User: Which surface of the target, an FHA domain-containing protein from Pseudomonadota, does this antibody Fv cover?

Target: MAILAQLVDDVVVSKFDLKPGQLTIGRHPDNDVMIDDISVSGHHAVIEVVSSKYLDGALEFFIVDKGSKNGTFINEQSVNERERLVDGDVVRLAWNKFKLIDDGGNQLASTAHVLQ

Starting design: VH: QVQLVQSGAEVKKPGASVKVSCKASGYTSTYSTDNWVRQAPGQGLEWMGWINAELGKADYAQKVQGRVTMTADTSTSTAYMDLRSLRSDDTAVYYCARTDWDDDTYLMDVWGQGTTVTVSS VL: DIVMTQTPLSLSVTPGQPASISCKSSQSLKRPSGFTYLYWYLQKPGQPPQLLIYEISKRFSGVPDRFSGSGSGTDFTLKISRVEAEDVGIYYCMQIQNRKRTFGQGTKVEIK

Predicted structure:
């Protein structure tokens, strides 16, 4: 199970399912994830979700900046064009933060993380 | 200046399918969508769905879900609406209309001339 | 799906007199940012629809200032301050939410 969790003050306020294909993010009302913020571009970014060649049932994630005005960031590092996303990455579109959560491929790792 | 030119009128029998084309001329944004809107005789406007050619994404109105496929060919700047399993109540004028995703106004301001589809036995 | 309800469905107006068309949505269209994707269209006889108003009250390029839009939330109004012969046609409100568009049923405006 993979989701994109929207954060406000580090609290999850919305969740969006990540299924194979493309998830569009931006201010335009036709995006899959619409961000109601003037600092966000109409067609700001796309998350690509790809079935893994190497692990049955696993997903791989990429974020593509679509020429956004105020930028796309992974863990506060600027995305130029296309970058890989992994579980726990914080994605910021302008001032709007999201967290990638992929616990479907990380069930065992999640158990170990919690015991720490 | 963008203009949308649609294919000509069609007469079909129930159970057939129809494919209407919508060709854009003039400058067009890579990140625009073509909406399809129909109007049965004497009736109001009914939105059917949209297609974004660059992303290969479409979204359909529930009423026509499963019977419609919207596609686009970026090399010819042409969008298509394919409606299958036609019924007499699919008789309508079919319009295409364009929305620019790069524009902060989100307007459906450019419309084709309309294509009359008649479904009769 | 959001339902858009227009009243009246038909309106007969003496030339030079005002007209007012109501559009109500089944759910609030107000966004937290204050934006509302609410549009007005005119379809003149034998023509495709043409855009008049966007974002509740903003006139599209070339639209005369006798057309004005207002409202918020669920209630919207299009006013024509002085109806002219060229204003004859069917007026539609339209909204965008969740990637879907919904038109009202239309209001036919005629000159008596």
């Amino acid at each position: 199970m993979a989701i994109l969790a929207q954060l406000v003050d580090d609290v999850v306020v919305s969740k969006f399912d990540l299924k194979p294909g493309q998830l569009t993010i931006g201010r335009h009302p036709d995006n899959d994830v619409m961000i109601d913020d003037i600092s966000v571009s109409g067609h700001h970014a796309v998350i690509e979700v790809v079935s893994s060649k190497y692990l049955d049932g696993a997903l791989e994630f990429f974020i593509v900046d679509k020429g956004s005005k105020n930028g796309t960031f992974i863990n506060e590092q600027s995305v130029n064009e296309r970058e890989r996303l992994v579980d726990g990455d914080v994605v910021r579109l302008a001032w709007n933060k999201f967290k990638l959560i992929d616990d479907g491929g990380n069930q065992l790792a999640s158990t170990a993380h919690v015991l720490q | 200046q963008v203009q949308l030119v649609q294919s000509g009128a069609e007469v079909k029998k129930p159970g057939a399918s129809v494919k209407v084309s919508c060709k854009a001329s003039g400058y067009t944004s890579t990140y625009s969508t073509d909406n399809w809107v129909r109007q049965a005789p004497g009736q109001g406007l009914e939105w059917m769905g949209w297609i974004n050619a660059e992303l290969g994404k479409a979204d359909y109105a529930q009423k026509v879900q499963g019977r419609v496929t919207m596609t686009a060919d970026t090399s010819t700047s042409t969008a298509y609406m394919d409606l299958r399993s036609l019924r007499s109540d699919d008789t309508a004028v079919y319009y295409c209309a364009r929305t620019d995703w790069d524009d902060d106004t989100y307007l459906m301001d450019v419309w084709g001339q309309g294509t009359t589809v008649t479904v009769s036995s | 799906d959001i339902v858009m309800t227009q009243t009246p469905l038909s309106l007969s107006v003496t030339p030079g007199q005002p007209a007012s068309i109501s559009c109500k949505s089944s759910q609030s269209l107000k966004r937290p940012s204050g934006f509302t994707y609410l549009y007005w269209y005119l379809q003149k006889p034998g023509q495709p629809p043409q855009l008049l108003i966007y974002e509740i009250s903003k006139r599209f390029s070339g639209v005369p200032d006798r057309f004005s839009g207002s409202g918020s939330g669920t209630d919207f109004t299009l006013k024509i301050s002085r109806v002219e012969a060229e204003d004859v046609g069917i007026y539609y409100c339209m909204q965008i939410q969740n990637r879907k568009r919904t038109f009202g049923q239309g209001t036919k405006v005629e000159i008596k």

Advisor: Mostly loops: the target's R27 to D32 stretch, plus D36, H43 and K66, bordered by strand residues Q22, T24 and M34. Numbering is sequential along each chain, and binder residues are marked heavy or light. Every structure and binding outcome here is computed, not measured.

User: Assess whether light R31H damages binding.

Advisor: It does; predicted binding suffers. In CDR-L1, the arginine lies against target M34 and forms a salt bridge with D36. Histidine is shorter and mostly uncharged, but the variant cannot be placed reliably, so the cause is uncertain.

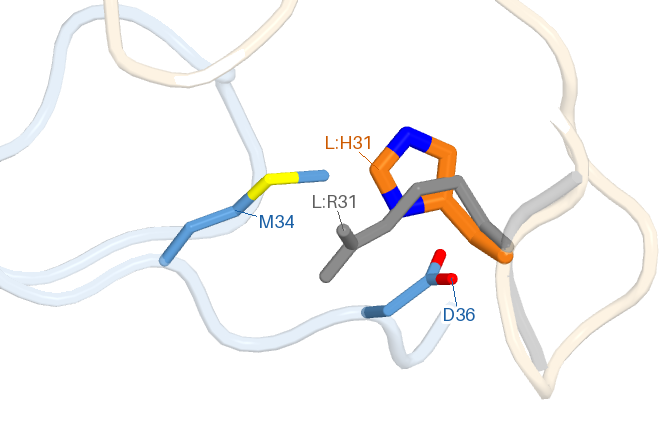
Light R31H beside target M34 and D36, with the old side chain gray, the new one orange and target residues blue. These views use one predicted model apiece and draw its polar contacts as dashes; the description keeps to bonds found in a majority of the models.

User: What does heavy L55S + light Y37W do to binding?

Advisor: Nothing notable; predicted binding holds steady. The CDR-H2 serine trades leucine's contact with target H43 for a hydrogen bond to D32. The CDR-L1 tryptophan keeps target P29, loses M34 and adds R27 and H28. Heavy K57 loses its bonds to target Q22 and D32, so gains and losses may cancel. Neither replacement is kept.

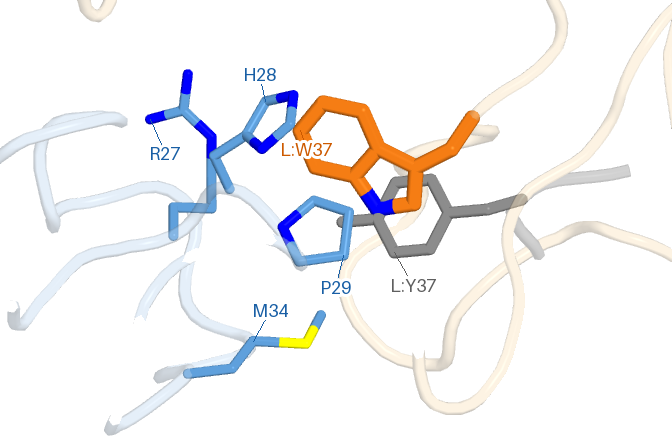
Light Y37W with target R27, H28, P29 and M34.

User: Does heavy Y106L + light R99Y do anything to binding at all?

Advisor: Yes, it greatly weakens predicted binding. Heavy Y106, in CDR-H3, hydrogen-bonds to target R27 and covers H28 and P29. Light R99, in CDR-L3, bonds backbone to backbone with target P29 and pairs with D32. The variant lacks a dependable pose, and neither replacement can be blamed alone.

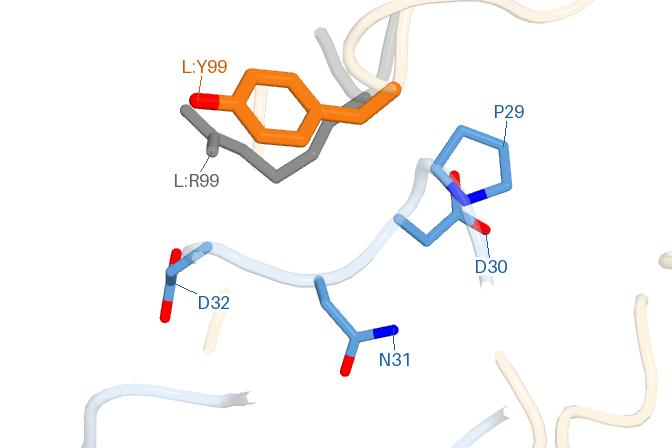
Light R99Y with target P29, D30, N31 and D32.

User: Does light R31L + light F35Y retain less affinity than the running best?

Advisor: No, it is predicted to hold more, and becomes the running best. Leucine keeps contact with target M34 and D36 without the salt bridge, and may suit the nonpolar methionine. The tyrosine, also in CDR-L1, only grazes target D36, whereas phenylalanine rests on I38. Credit cannot be divided between them.

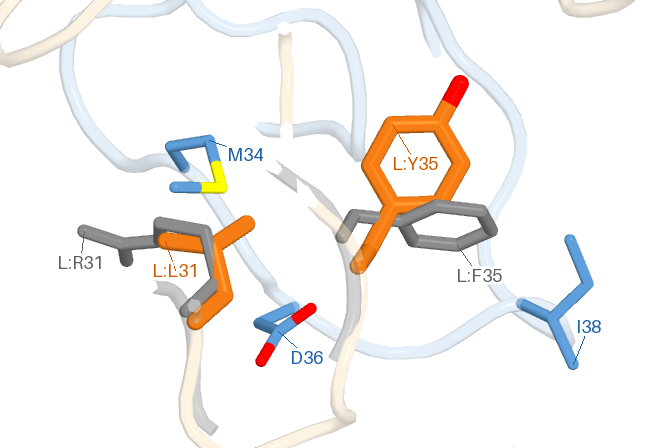
Light R31L + light F35Y with target M34, D36 and I38.

User: What's the binding outcome of heavy Y106I?

Advisor: No meaningful predicted shift, so tyrosine stays. Isoleucine gives up target R27 and G42 but still covers H28 and P29, suggesting that the hydrogen bond to R27 is dispensable.

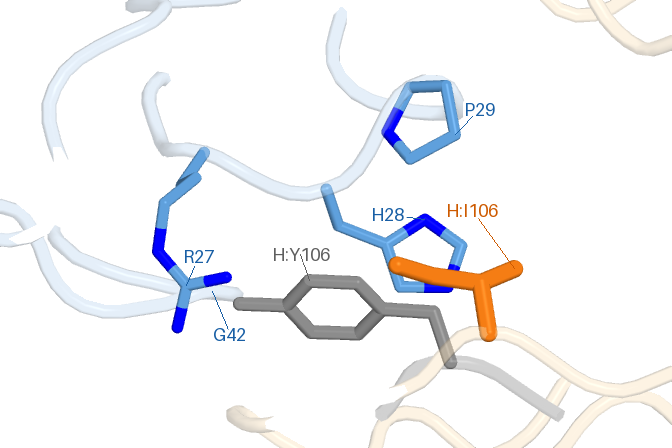
Heavy Y106I with target R27, H28, P29 and G42.

User: Assess whether heavy Y106R + light S33G damages binding.

Advisor: It does; modelled binding suffers badly. Arginine would put positive charge near target R27, the tyrosine's partner, while glycine removes a CDR-L1 hydroxyl that bonds to target D36. Either could hurt, but no trustworthy pose emerges.

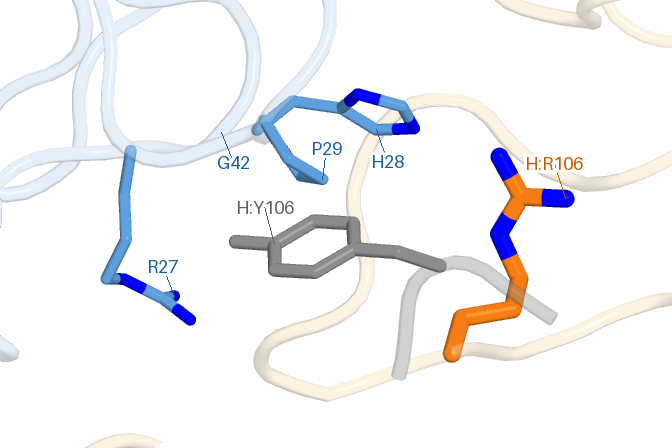
Heavy Y106R laid onto the earlier design's pose, with target R27, H28, P29 and G42.

User: What does light Y35R + light R99S do to binding?

Advisor: It sharply weakens predicted binding. In the running best, light Y35 just brushes target D36, and light R99 leans on target D30. Serine removes reach and positive charge beside an acidic loop, a plausible cost, though the new contacts are unresolved.

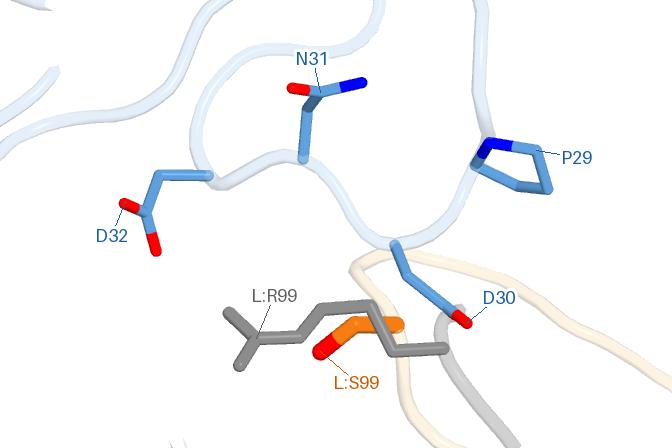
Light R99S with target P29, D30, N31 and D32.

User: Does light R99L alone do anything to binding?

Advisor: Yes, predicted binding falls steeply, leaving no reliable pose. Leucine cannot offer arginine's charge near target D30 and D32, so a purely nonpolar side chain seems inadequate here.

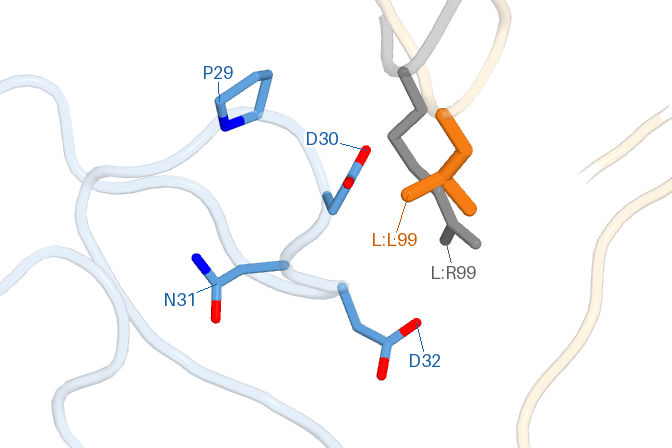
Light R99L with target P29, D30, N31 and D32.

User: Does heavy Y106S + light S33Y retain less affinity than the running best?

Advisor: Yes, it is predicted to retain less. Serine holds none of heavy Y106's contacts, apparently being too small. Light Y33 keeps the backbone hydrogen bond to target D36 but replaces the side-chain bond with packing. A new salt bridge from heavy D103 to target R27 does not compensate.

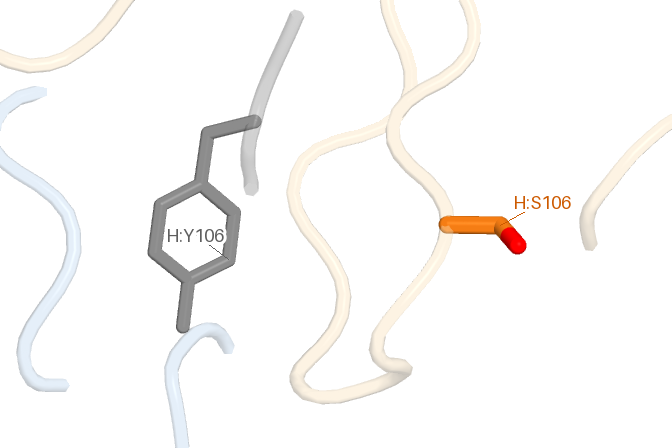
Heavy Y106S, with the old binder laid onto the new pose and no target residue close enough to draw.

User: What's the binding outcome of light S33Y + light R101S?

Advisor: A large predicted reduction. The pair removes the serine hydroxyl bonded to target D36 and a CDR-L3 salt bridge to target D30. Losing that bridge may matter, but it is not tested alone, and the variant's placement is uncertain.

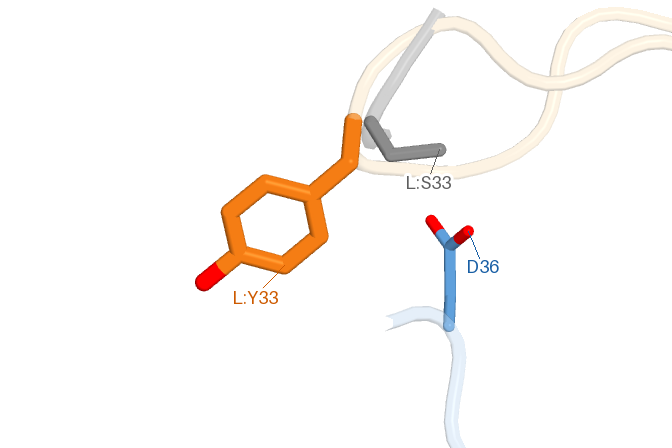
Light S33Y laid onto the earlier design's pose, with target D36.

User: Assess whether heavy Y106N + light L31S damages binding.

Advisor: It does; computed binding suffers. Asparagine hydrogen-bonds to target H28 but drops R27, P29 and G42. Serine bonds to target D36 but leaves M34, and heavy W101 loses target D30 and N31. The new polar bonds seem a poor exchange for lost packing.

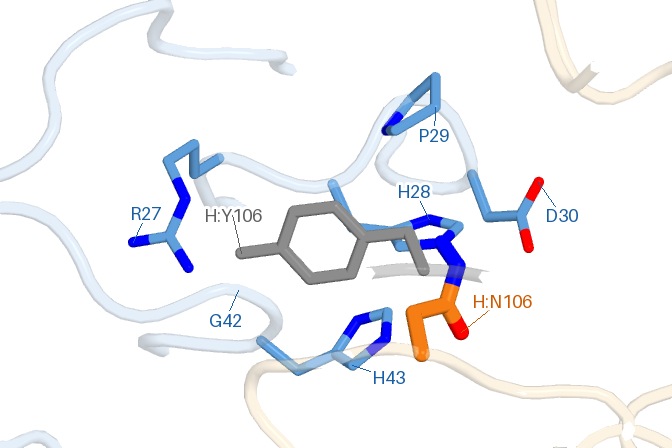
Heavy Y106N with target R27 to D30, G42 and H43.

User: What does heavy Y106T do to binding?

Advisor: Nothing notable; predicted binding holds, and tyrosine stays. Threonine loses target R27 and G42 but, branched like isoleucine, still meets H28 and P29, which appears sufficient.

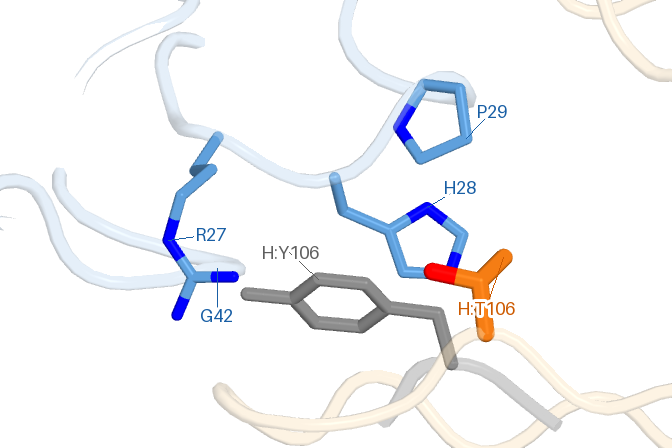
Heavy Y106T with target R27, H28, P29 and G42.

User: Does light R99K do anything to binding at all?

Advisor: Yes, it strengthens predicted binding and is carried forward. In the previous running best, arginine contacts only target D30. Lysine keeps that and recovers the backbone bond to P29 and the salt bridge with D32. Its smaller charged tip may fit this loop better.

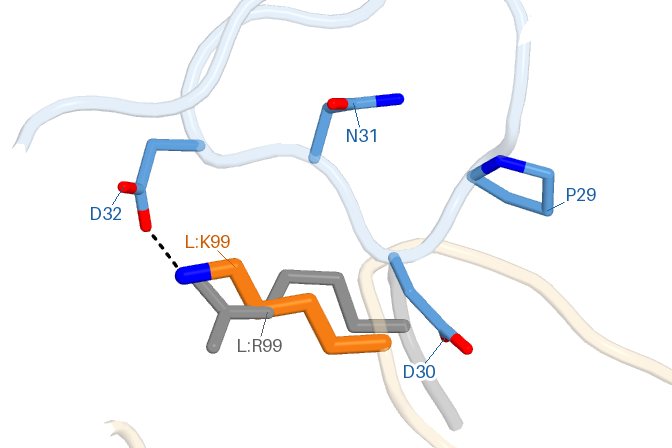
Light R99K with target P29, D30, N31 and D32.

User: On this background, does heavy Y106I retain less affinity than the running best?

Advisor: No, expected affinity is about the same, so it is not kept. Tyrosine now hydrogen-bonds to target R27 and the G42 backbone. Isoleucine loses both bonds but keeps H28 and adds P29, apparently an even trade.

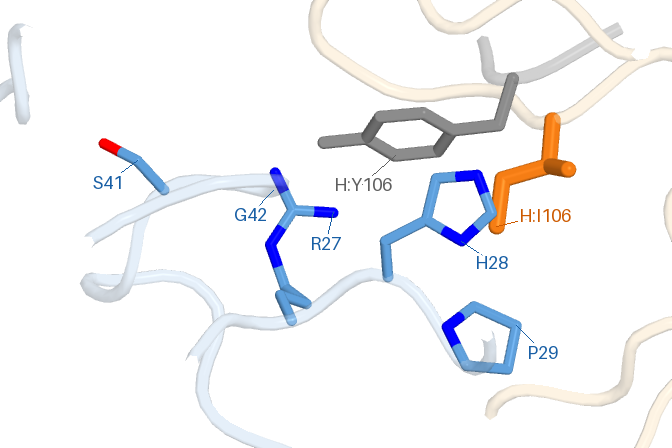
Heavy Y106I with target R27, H28, P29, S41 and G42.

User: What's the binding outcome of heavy W50Y + light K99H?

Advisor: A severe predicted reduction, without a credible pose. Tyrosine shrinks the CDR-H2 ring resting on target D30, and mostly neutral histidine is unlikely to maintain lysine's salt bridge with target D32. That fits the other light 99 variants, though heavy W50Y may contribute.

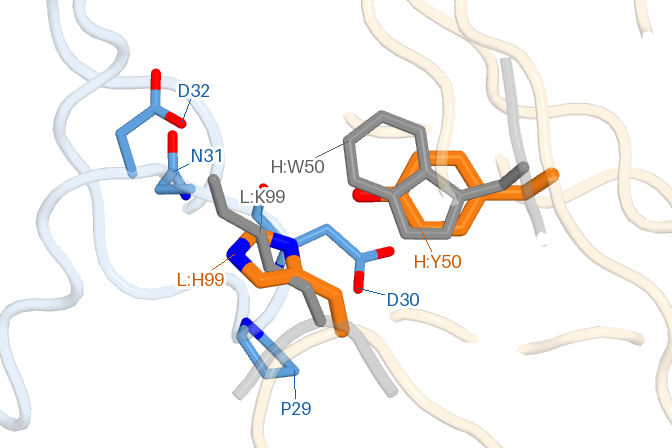
Light K99H + heavy W50Y with target P29, D30, N31 and D32.

User: Assess whether heavy K57Q damages binding.

Advisor: It doesn't; predicted binding improves, giving a new running best. In CDR-H2, glutamine keeps the hydrogen bond to the target's Q22 backbone, loses T24 and swaps the D32 salt bridge for a hydrogen bond. Heavy E54 gains a salt bridge with target K66, and heavy W101 gains target H28 and G42. With light K99 already pairing with target D32, a second positive charge may be unnecessary.

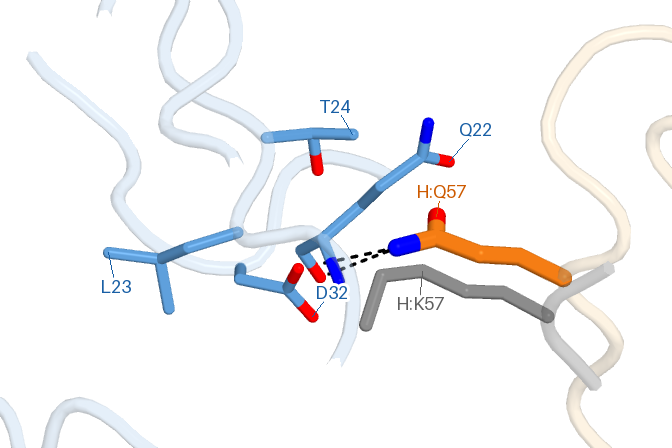
Heavy K57Q with target Q22, L23, T24 and D32.

User: Which design is best overall?

Advisor: The one carrying heavy K57Q + light R31L + light F35Y + light R99K. It is predicted to bind far better than the start, with moderate confidence in its interface.

Final design: VH: QVQLVQSGAEVKKPGASVKVSCKASGYTSTYSTDNWVRQAPGQGLEWMGWINAELGQADYAQKVQGRVTMTADTSTSTAYMDLRSLRSDDTAVYYCARTDWDDDTYLMDVWGQGTTVTVSS VL: DIVMTQTPLSLSVTPGQPASISCKSSQSLKLPSGYTYLYWYLQKPGQPPQLLIYEISKRFSGVPDRFSGSGSGTDFTLKISRVEAEDVGIYYCMQIQNKKRTFGQGTKVEIK

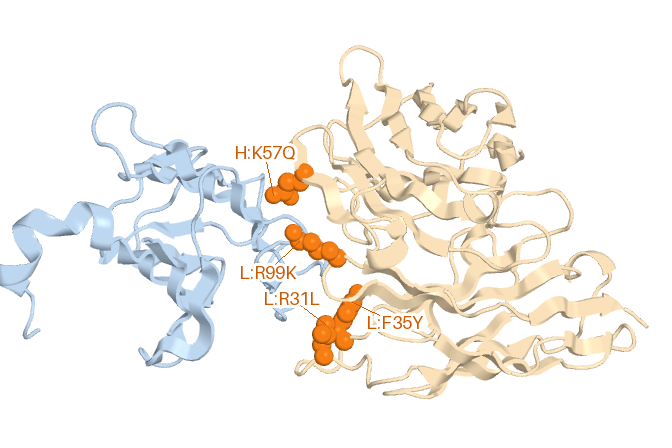
The final complex, with the target pale blue, the binder pale orange and side chains that differ from the start as orange spheres.

User: What does this target want from a binder?

Advisor: The predictions favor positive charge against the target's acidic loop: light K99 at D32 and light R101 at D30, with neutral heavy Q57 sharing D32. Aromatic heavy W50 and W101 also meet target D30. Heavy 106 accepts tyrosine, isoleucine or threonine against target H28 and its neighbors. Near target M34 and D36, the favored arrangement is nonpolar light L31, paired with light Y35, and hydrogen-bonding light S33.

Above all, the predictions disfavor losing the charge at light 99. Histidine at light 31 also fares poorly. Serine, asparagine, arginine or leucine at heavy 106, and replacing light S33, light R101 or heavy W50, look risky too, though that evidence comes only from paired replacements.